# Fitting an antibody to a four-helix bundle

The target is a bacterial four-helix bundle protein. Its binding site is a largely helical surface that mixes hydrophobic and charged side chains.

Target sequence: MKEFQHKGMASGKWSQFSLVEQLANIGSEVGRSIRWFKANDKERFESSFIRALELFELTLADNRWKGRRKEIARSKEVFCSLLTEPEFFKEIDHEFDSLNEYFLQFGIAANAKKGR

Starting antibody Fv: VH: EVQLVESGGGLVQPGGSLKLSCAASGFTSTVYSDNWVRQAPGKGLEWVARILSKTLPGDTYYADSVKDRFTISRDDSKNTAYLQMNNLKTEDTAVYYCARYDFGPFSYESYWGQGTLVTVSS VL: QTVVTQEPSLTVSPGGTVTLTCGSSTGAVTTSNYANWVQQKPGQAPRGLIGSTSLRYSGTPARFSGSLLGGKAALTLSGVQPEDEAEYYCLLGYGANLVFGGGTKLTVL

Predicted starting complex, target first:
């Protein structure tokens, strides 16, 4: 695990994003993790999985989101459970699609704000 | 039990106003959108307006046909969405449905109410 | 002006297989359009069947499946039942905005 791939984000750039923008960026790494997991590409999966976890931690550490950390932590828990304990899910492809749709909503909202 | 109930429909003259309500009960999700969808007599479905839940963070979107005349809103304390319709035209005559799309982890779902009739006629 | 196009009507025998399609005037339909399929029987409120291209909502029978096919969203119904006679609407997303197709009347004979 190499945390320094987000060194610039840890040093301040991440705190310039809104929560919607942070969750949209997390969603990109979640989507990539699911794609590489399904492709059985261990190296790309592990890289994107670690990046996703690092972004989750940066968002959970952001003091602006106090009072909303439960829902962020829940989404991280769902992400980790699906990818580390897949055998406990009967229809895991459905759960992957549902998680991707959850994060897609933040991407839609972030892009809509940019047009203003 | 999860439920959406529309109310506020009725007969109104062109140029008039109405406010529709969509009361939601039995929901616990925080990532969802509420939508108004209308259906003119004998016609298909038409999307009218969308409001995102506070977590997305409450932005609103409208079909071009109703922009600047209709306003969607939500009172989170009552779990109720509203559609304020101003300057009504005869082509706004329709059954108005509310629909909630729930995007929560492990709770992906679509809910529809039974509709409320709006008639715009002289 | 974005137009979403569906077959106006289709007929299928009980037990048969039918595919409804949903095209966009803006180009090929992709997962970014998060296609939804909505069923409506005469005199009833609409009911969601499928979202996000292929994701069945709770209570949607397994005989309904969603996909992308030839640059269009597709709803395939295998082993059609008499109660599947209904109008089927496609709903496509364009960013946060939504557009319905004209609907397909499915007749089961």
């Amino acid at each position: 695990m190499k945390e320094f791939q987000h060194k610039g984000m840890a040093s301040g750039k991440w705190s310039q994003f809104s929560l919607v923008e942070q969750l949209a960026n997390i969603g990109s790494e979640v989507g990539r993790s699911i794609r590489w997991f399904k492709a059985n590409d261990k190296e790309r999966f592990e890289s994107s999985f670690i990046r996703a976890l690092e972004l989750f931690e940066l968002t959970l550490a952001d003091n602006r989101w106090k009072g909303r950390r439960k829902e962020i932590a829940r989404s991280k828990e769902v992400f980790c459970s699906l990818l580390t304990e897949p055998e406990f899910f009967k229809e895991i492809d459905h759960e992957f699609d549902s998680l991707n749709e959850y994060f897609l909503q933040f991407g839609i909202a972030a892009n809509a704000k940019k047009g203003r | 039990e999860v439920q959406l109930v529309e109310s506020g429909g009725g007969l109104v003259q062109p140029g008039g106003s109405l406010k529709l309500s969509c009361a939601a009960s039995g929901f616990t999700s925080t990532v969802y959108s509420d939508n108004w969808v209308r259906q003119a007599p004998g016609k298909g479905l038409e999307w009218v307006a969308r409001i995102l839940s506070k977590t997305l963070p409450g932005d609103t979107y409208y079909a071009d046909s109703v922009k600047d005349r209709f306003t969607i809103s939500r009172d989170d304390s009552k779990n109720t969405a509203y559609l304020q319709m101003n300057n009504l035209k005869t082509e706004d005559t329709a059954v108005y449905y509310c629909a909630r799309y729930d995007f929560g982890p492990f709770s992906y779902e679509s809910y529809w109410g039974q509709g409320t009739l709006v008639t715009v006629s002289s | 002006q974005t137009v979403v196009t569906q077959e106006p009507s289709l007929t299928v025998s009980p037990g048969g297989t039918v595919t409804l399609t949903c095209g966009s005037s803006t180009g090929a339909v992709t997962t970014s359009n998060y296609a939804n399929w909505v069923q409506q029987k005469p005199g009833q409120a609409p009911r969601g069947l499928i979202g996000s291209t292929s994701l069945r909502y709770s209570g949607t029978p397994a005989r309904f499946s969603g996909s992308l096919l030839g640059g269009k969203a597709a709803l395939t119904l295998s082993g059609v039942q008499p109660e599947d006679e209904a109008e089927y609407y496609c709903l496509l997303g364009y960013g946060a905005n939504l557009v319905f197709g004209g609907g397909t009347k499915l007749t089961v004979l």

Numbering is sequential along each chain, and antibody residues are marked VH or VL. All structures and binding outcomes here are computed rather than measured. Each mutant is made from, and compared with, the working design, the best so far.

## Around target E101 and Q105

VH F103, in CDR-H3, rests against target E101 and Q105. What does VH F103R do?

Result: The mutant ranks lower and is set aside. Its pose is too uncertain to read contacts from, but an aromatic ring may suit this spot better than a flexible, charged chain, even beside a glutamate.

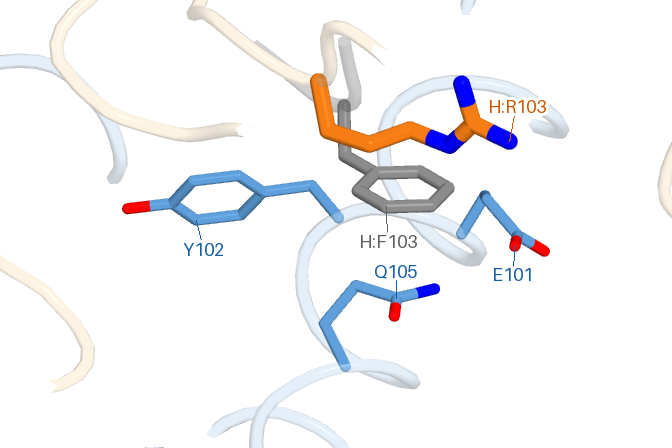
VH F103R, overlaid on the earlier pose near target E101, Y102 and Q105, with the old side chain gray, the new one orange and target residues blue. Here and below, any dashes link polar atoms that lie close in one sampled model; the text goes by what most predictions agree on, which may be fewer bonds.

VH L56, in CDR-H2, lies against target Q105 and F106. How does the polar replacement VH L56Q fare?

Result: Predicted affinity decreases, so leucine stays. No reliable pose emerges, though the target's phenylalanine plausibly prefers a hydrophobic neighbour to an amide.

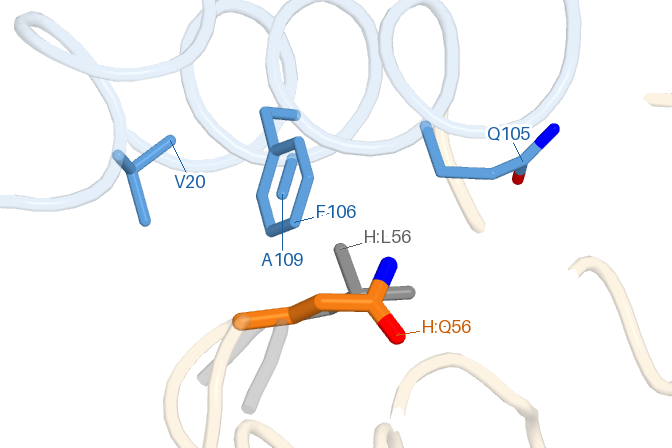
VH L56Q with target V20, Q105, F106 and A109.

VL S52, in CDR-L2, hydrogen-bonds to target E101. What happens with VL S52N?

Result: It is predicted to weaken binding and is dropped. The geometry is unresolved; asparagine can also donate a hydrogen bond, but may be too large here.

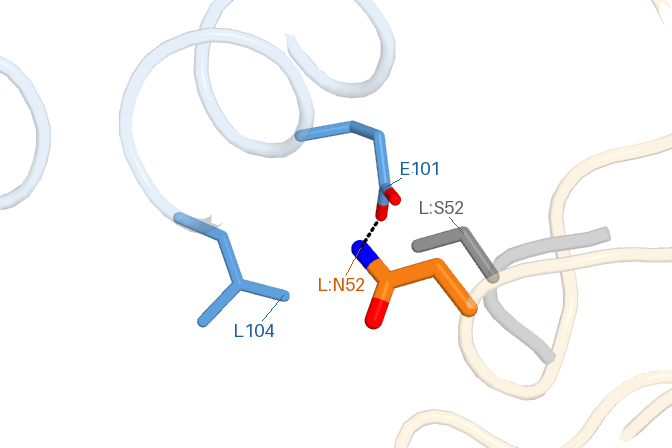
VL S52N beside target E101 and L104.

## The VH loops, from target K113 to E101

VH P57, in CDR-H2, touches target V20 and K113. How does VH P57E compare?

Result: It ranks higher and becomes the working design. Glutamate keeps both contacts and adds a salt bridge to target K113, the likely source of the gain. Elsewhere, VL S52 gains packing against target E101.

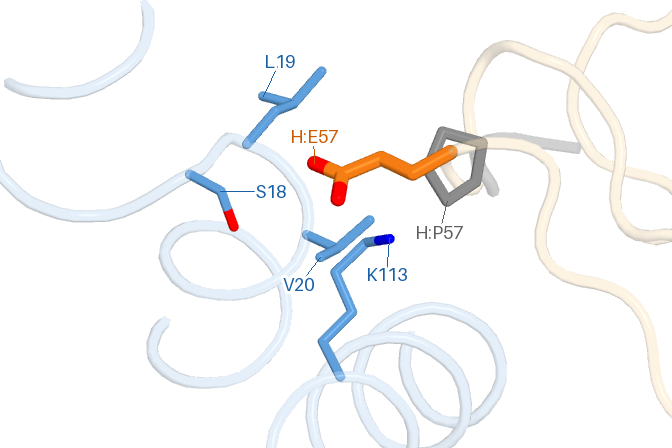
VH P57E with target S18, L19, V20 and K113.

VH S29, in CDR-H1, has no consistent contact with the target. What follows from VH S29A?

Result: The ranking is essentially unchanged, and serine stays. Alanine finds no steady partner either, which probably explains the indifference.

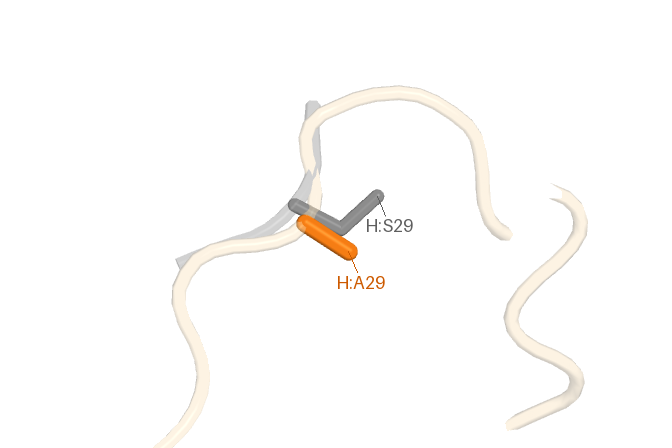
VH S29A, with no target residue close enough to draw.

VH Y108, in CDR-H3, leans on target E101. What is the effect of shrinking it through VH Y108T?

Result: Predicted affinity increases, and the mutation is carried forward. Threonine still touches target E101, so the contacts alone do not explain the gain. A smaller residue may leave the loop more room.

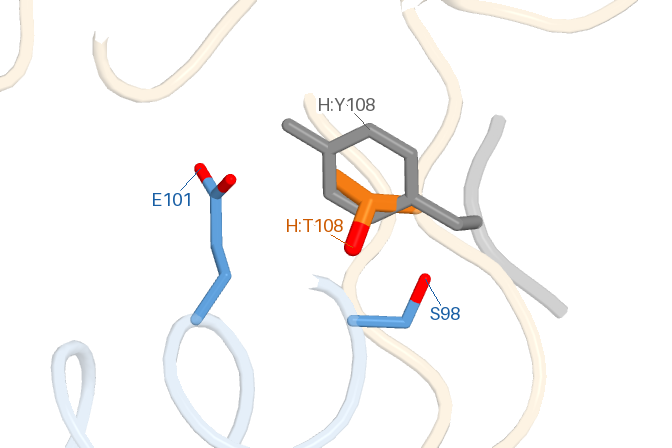
VH Y108T near target S98 and E101.

## CDR-H2 and the target's C-terminal helix

VH L52 sits against target A109, while VH E57 touches target V20 and pairs with target K113. How does VH L52Y + VH E57I rank?

Result: Far lower, and neither mutation is kept. Tyrosine only grazes target Q105 and I108, and isoleucine retains just target V20. The salt bridges from VH E57 and VH D59 to target K113 disappear, as does the contact of VH V31 with target Q105. Lost charge and added bulk could both contribute.

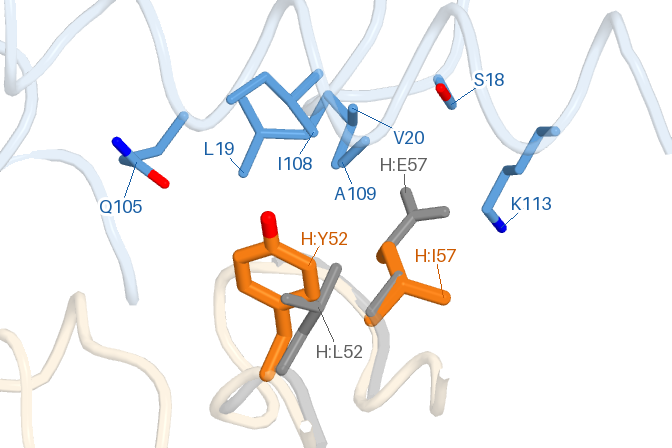
VH L52Y + VH E57I with target V20, Q105, I108, A109 and K113.

VH R50 makes only glancing contact with target Q105. What does VH R50L change?

Result: The mutant is predicted to bind much more weakly and is discarded. It has no dependable pose, and so slight a contact hardly explains the loss. Arginine may instead support the shape of the antibody's own loops.

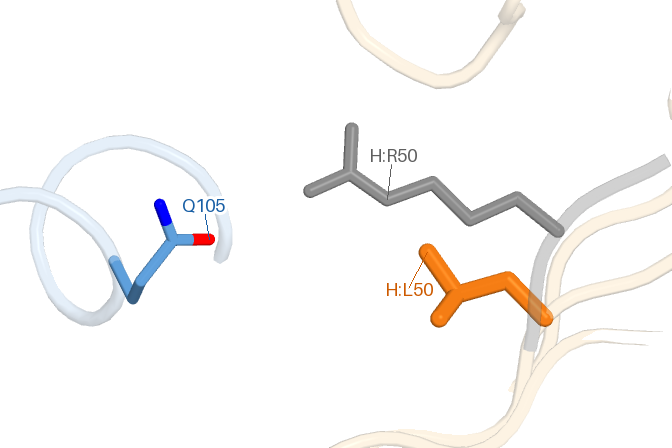
VH R50L beside target Q105.

## CDR-H3 and the surrounding loops

VH F103 meets target E101 and Q105, and VH F106 currently lies against target R74 and V78. What comes of VH F103Y + VH F106L?

Result: The pair is predicted to strengthen binding and joins the working design. Tyrosine keeps the ring's contacts and adds target Y102, while leucine touches target V78 and E95. VH P105 gains a backbone-to-backbone hydrogen bond with target L99, although VL R56 loses a backbone hydrogen bond to target H94. CDR-H3 may be seated better, but neither mutation can be credited alone.

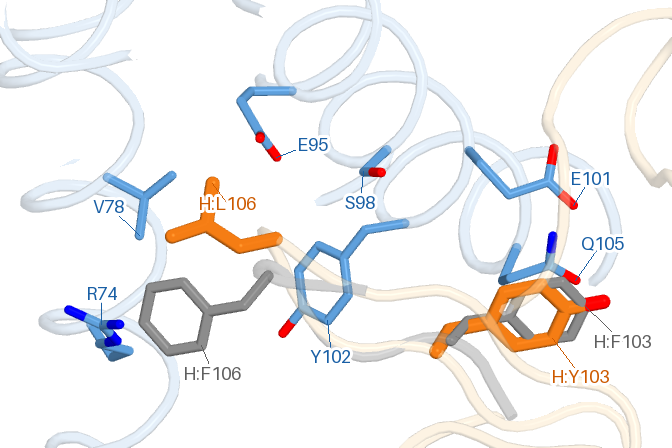
VH F103Y + VH F106L with target R74, V78, E95, E101, Y102 and Q105.

VH T30 hydrogen-bonds to target E71, VH L56 touches target Q105 and F106, and VH Y103 contacts target E101, Y102 and Q105. Where does VH T30E + VH L56G + VH Y103F land?

Result: It ranks far lower, without a trustworthy pose, and is rejected. Glutamate might repel target E71, glycine removes a hydrophobic side chain, and phenylalanine lacks the hydroxyl. Their effects cannot be separated.

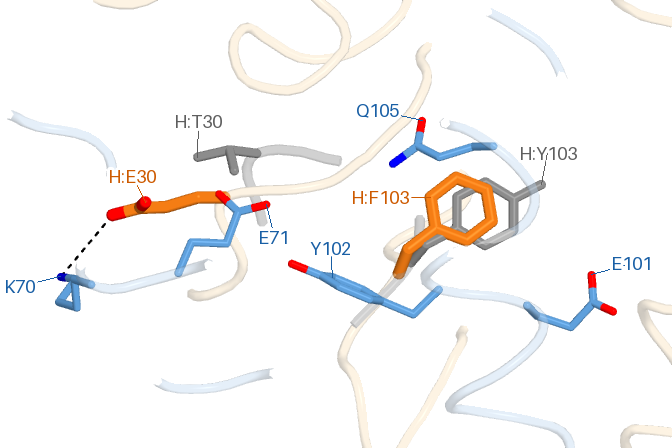
VH T30E + VH Y103F with target K70, E71, E101, Y102 and Q105.

With VH T30 bonded to target E71 and VH L52 against target A109, what does VH T30R + VH L52Y bring?

Result: Predicted affinity decreases sharply, and the working design stands. Arginine makes no stable contact despite its complementary charge. Tyrosine settles on target I108 instead, and VH V31 loses target Q105. Both mutants containing VH L52Y lose that contact, which suggests the ring disturbs the fit, although it is never tested alone.

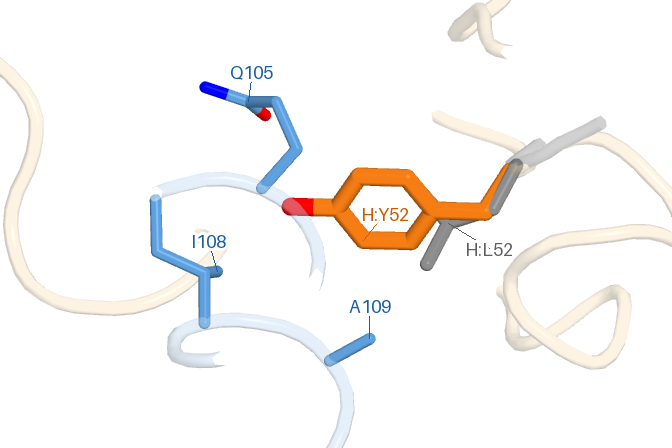
VH L52Y with target Q105, I108 and A109.

VH T108 now just brushes target S98 and E101. In this altered loop, how does the reversal VH T108Y perform?

Result: It is predicted to bind more weakly, so threonine stays. Tyrosine presses against target E101, but the backbone bond between VH P105 and target L99 is lost, along with a salt bridge between VH D59 and target R116. Bulk here seems to cost interactions elsewhere.

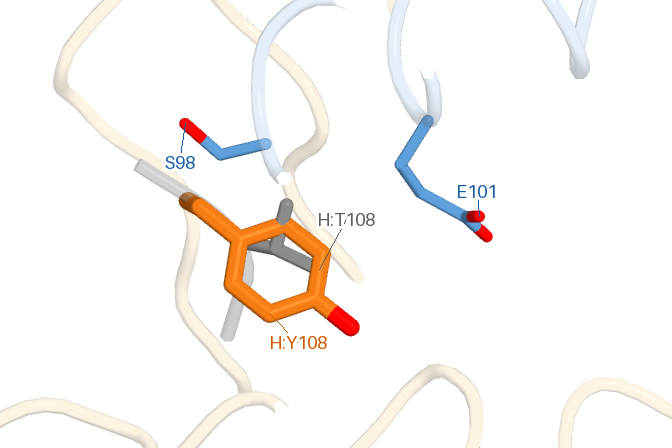
VH T108Y near target S98 and E101.

VH L56 rests on target Q105 and F106, and VH E57 touches target V20 while bridging to target K113. What happens when VH L56V + VH E57D shortens both?

Result: The pair is predicted to weaken binding greatly and is dropped. The complex cannot be placed reliably. Since both mutations preserve chemical character, reach or shape probably matters at one position or both.

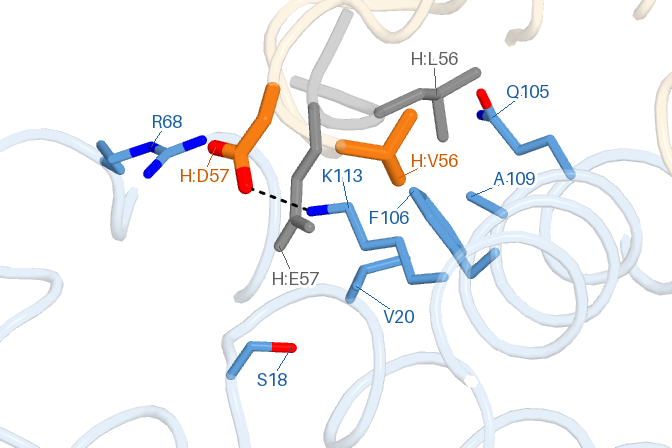
VH L56V + VH E57D with target V20, Q105, F106 and K113.

VH P105 nestles against target S75, V78 and Y102 and bonds through its backbone to target L99, while VL R56 skims target H94. How does VH P105S + VL R56E compare?

Result: It ranks far lower and is not kept. Serine loses those contacts and only brushes target R74, while glutamate still skims target H94. VH L106 trades target E95 for target Y102. Lost hydrophobic packing is a plausible cause, though the charge reversal may contribute.

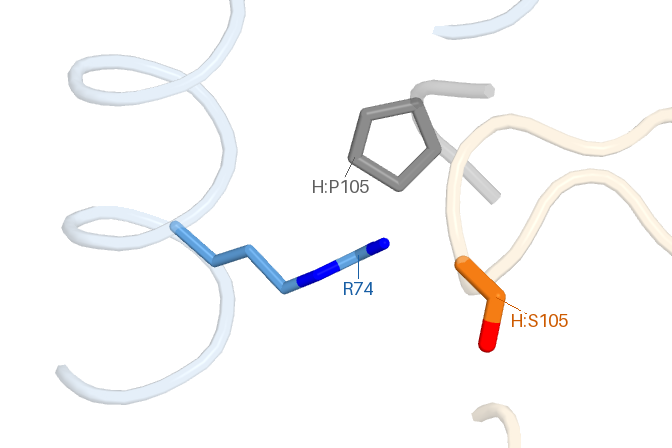
VH P105S near target R74, with the earlier binder overlaid on the new pose.

VH V31 touches target Y102, Q105 and F106, VH E57 engages target V20 and K113, and VL L55 meets target H94 and D97. What does VH V31I + VH E57I + VL L55V do?

Result: Predicted affinity decreases greatly, and all three are discarded. No clear pose is available. Isoleucine cannot form the salt bridge to target K113, but the two size changes could also matter.

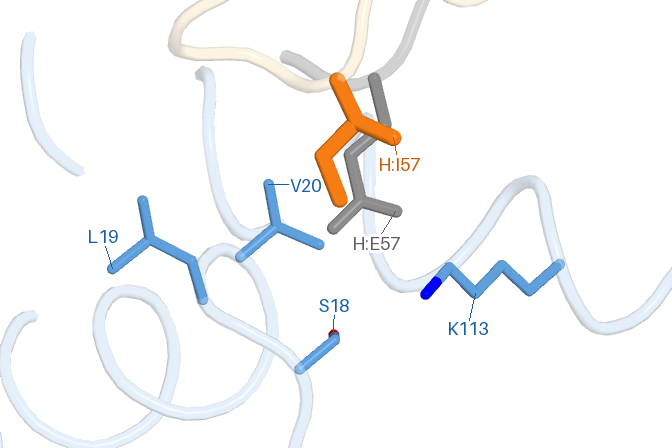
VH E57I with target S18, L19, V20 and K113.

VH T30 hydrogen-bonds to target E71, and VL R56 lightly contacts target H94. What is the outcome of VH T30I + VL R56K?

Result: Predicted affinity stays about level, and the working design is retained. Isoleucine replaces the hydrogen bond with packing against target E71, and lysine keeps the faint contact with target H94. That hydrogen bond therefore appears replaceable.

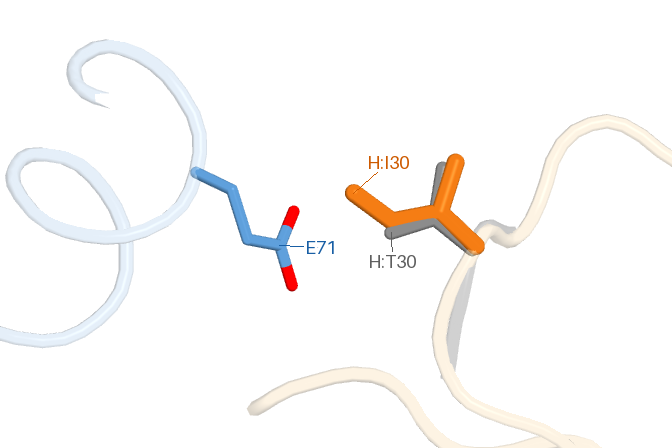
VH T30I beside target E71.

VH P105 contacts target S75, V78, L99 and Y102, VH L106 touches target V78 and E95, and VH T108 grazes target S98 and E101. How does VH P105L + VH L106I + VH T108S fare?

Result: It is predicted to bind more tightly and becomes the working design. Leucine keeps proline's contacts, including the backbone bond, and reaches target R74. Isoleucine gives up target V78 but keeps target E95 and gains a backbone hydrogen bond to target S98. Serine's contacts remain slight. Fuller packing and the added bond may explain the gain, which belongs to the three mutations together.

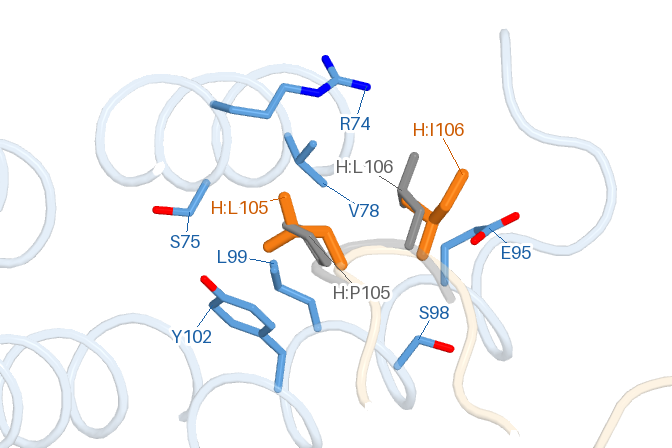
VH P105L + VH L106I with target R74, S75, V78, E95, S98, L99 and Y102.

## The whole interface

The best design carries VH P57E + VH F103Y + VH P105L + VH F106I + VH Y108S relative to the start, with VL unchanged. It ranks far higher than the start, and its interface is predicted with confidence.

Final sequence: VH: EVQLVESGGGLVQPGGSLKLSCAASGFTSTVYSDNWVRQAPGKGLEWVARILSKTLEGDTYYADSVKDRFTISRDDSKNTAYLQMNNLKTEDTAVYYCARYDYGLISSESYWGQGTLVTVSS VL: QTVVTQEPSLTVSPGGTVTLTCGSSTGAVTTSNYANWVQQKPGQAPRGLIGSTSLRYSGTPARFSGSLLGGKAALTLSGVQPEDEAEYYCLLGYGANLVFGGGTKLTVL

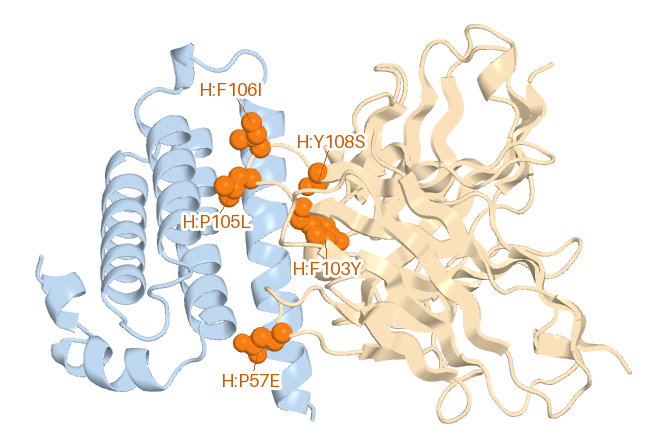
The final complex, with the target pale blue, the binder pale orange and side chains that differ from the start as orange spheres.

In CDR-H3, the predictions favor an aromatic residue at VH 103 against target E101 and Q105, aliphatic residues at VH 105 and 106, and a small one at VH 108. This combination covers target V78 and Y102 and allows backbone hydrogen bonds with target S98 and L99.

In CDR-H2, they favor leucine at VH 56 against target F106, probably leucine at VH 52, and glutamate at VH 57, which joins VH D59 in pairing with target K113. They also favor keeping VH R50 and VL S52. VH V31, VH Y61, VL Y34 and VL L55 supply further packing, though none is tested alone, and VH 29 and 30 tolerate some change.

The predictions argue against arginine at VH 103, tyrosine at VH 108, glutamine at VH 56, leucine at VH 50 and asparagine at VL 52. Combined mutants also warn, less directly, against a ring at VH 52, a small polar residue at VH 105, and shorter side chains at VH 56 and 57.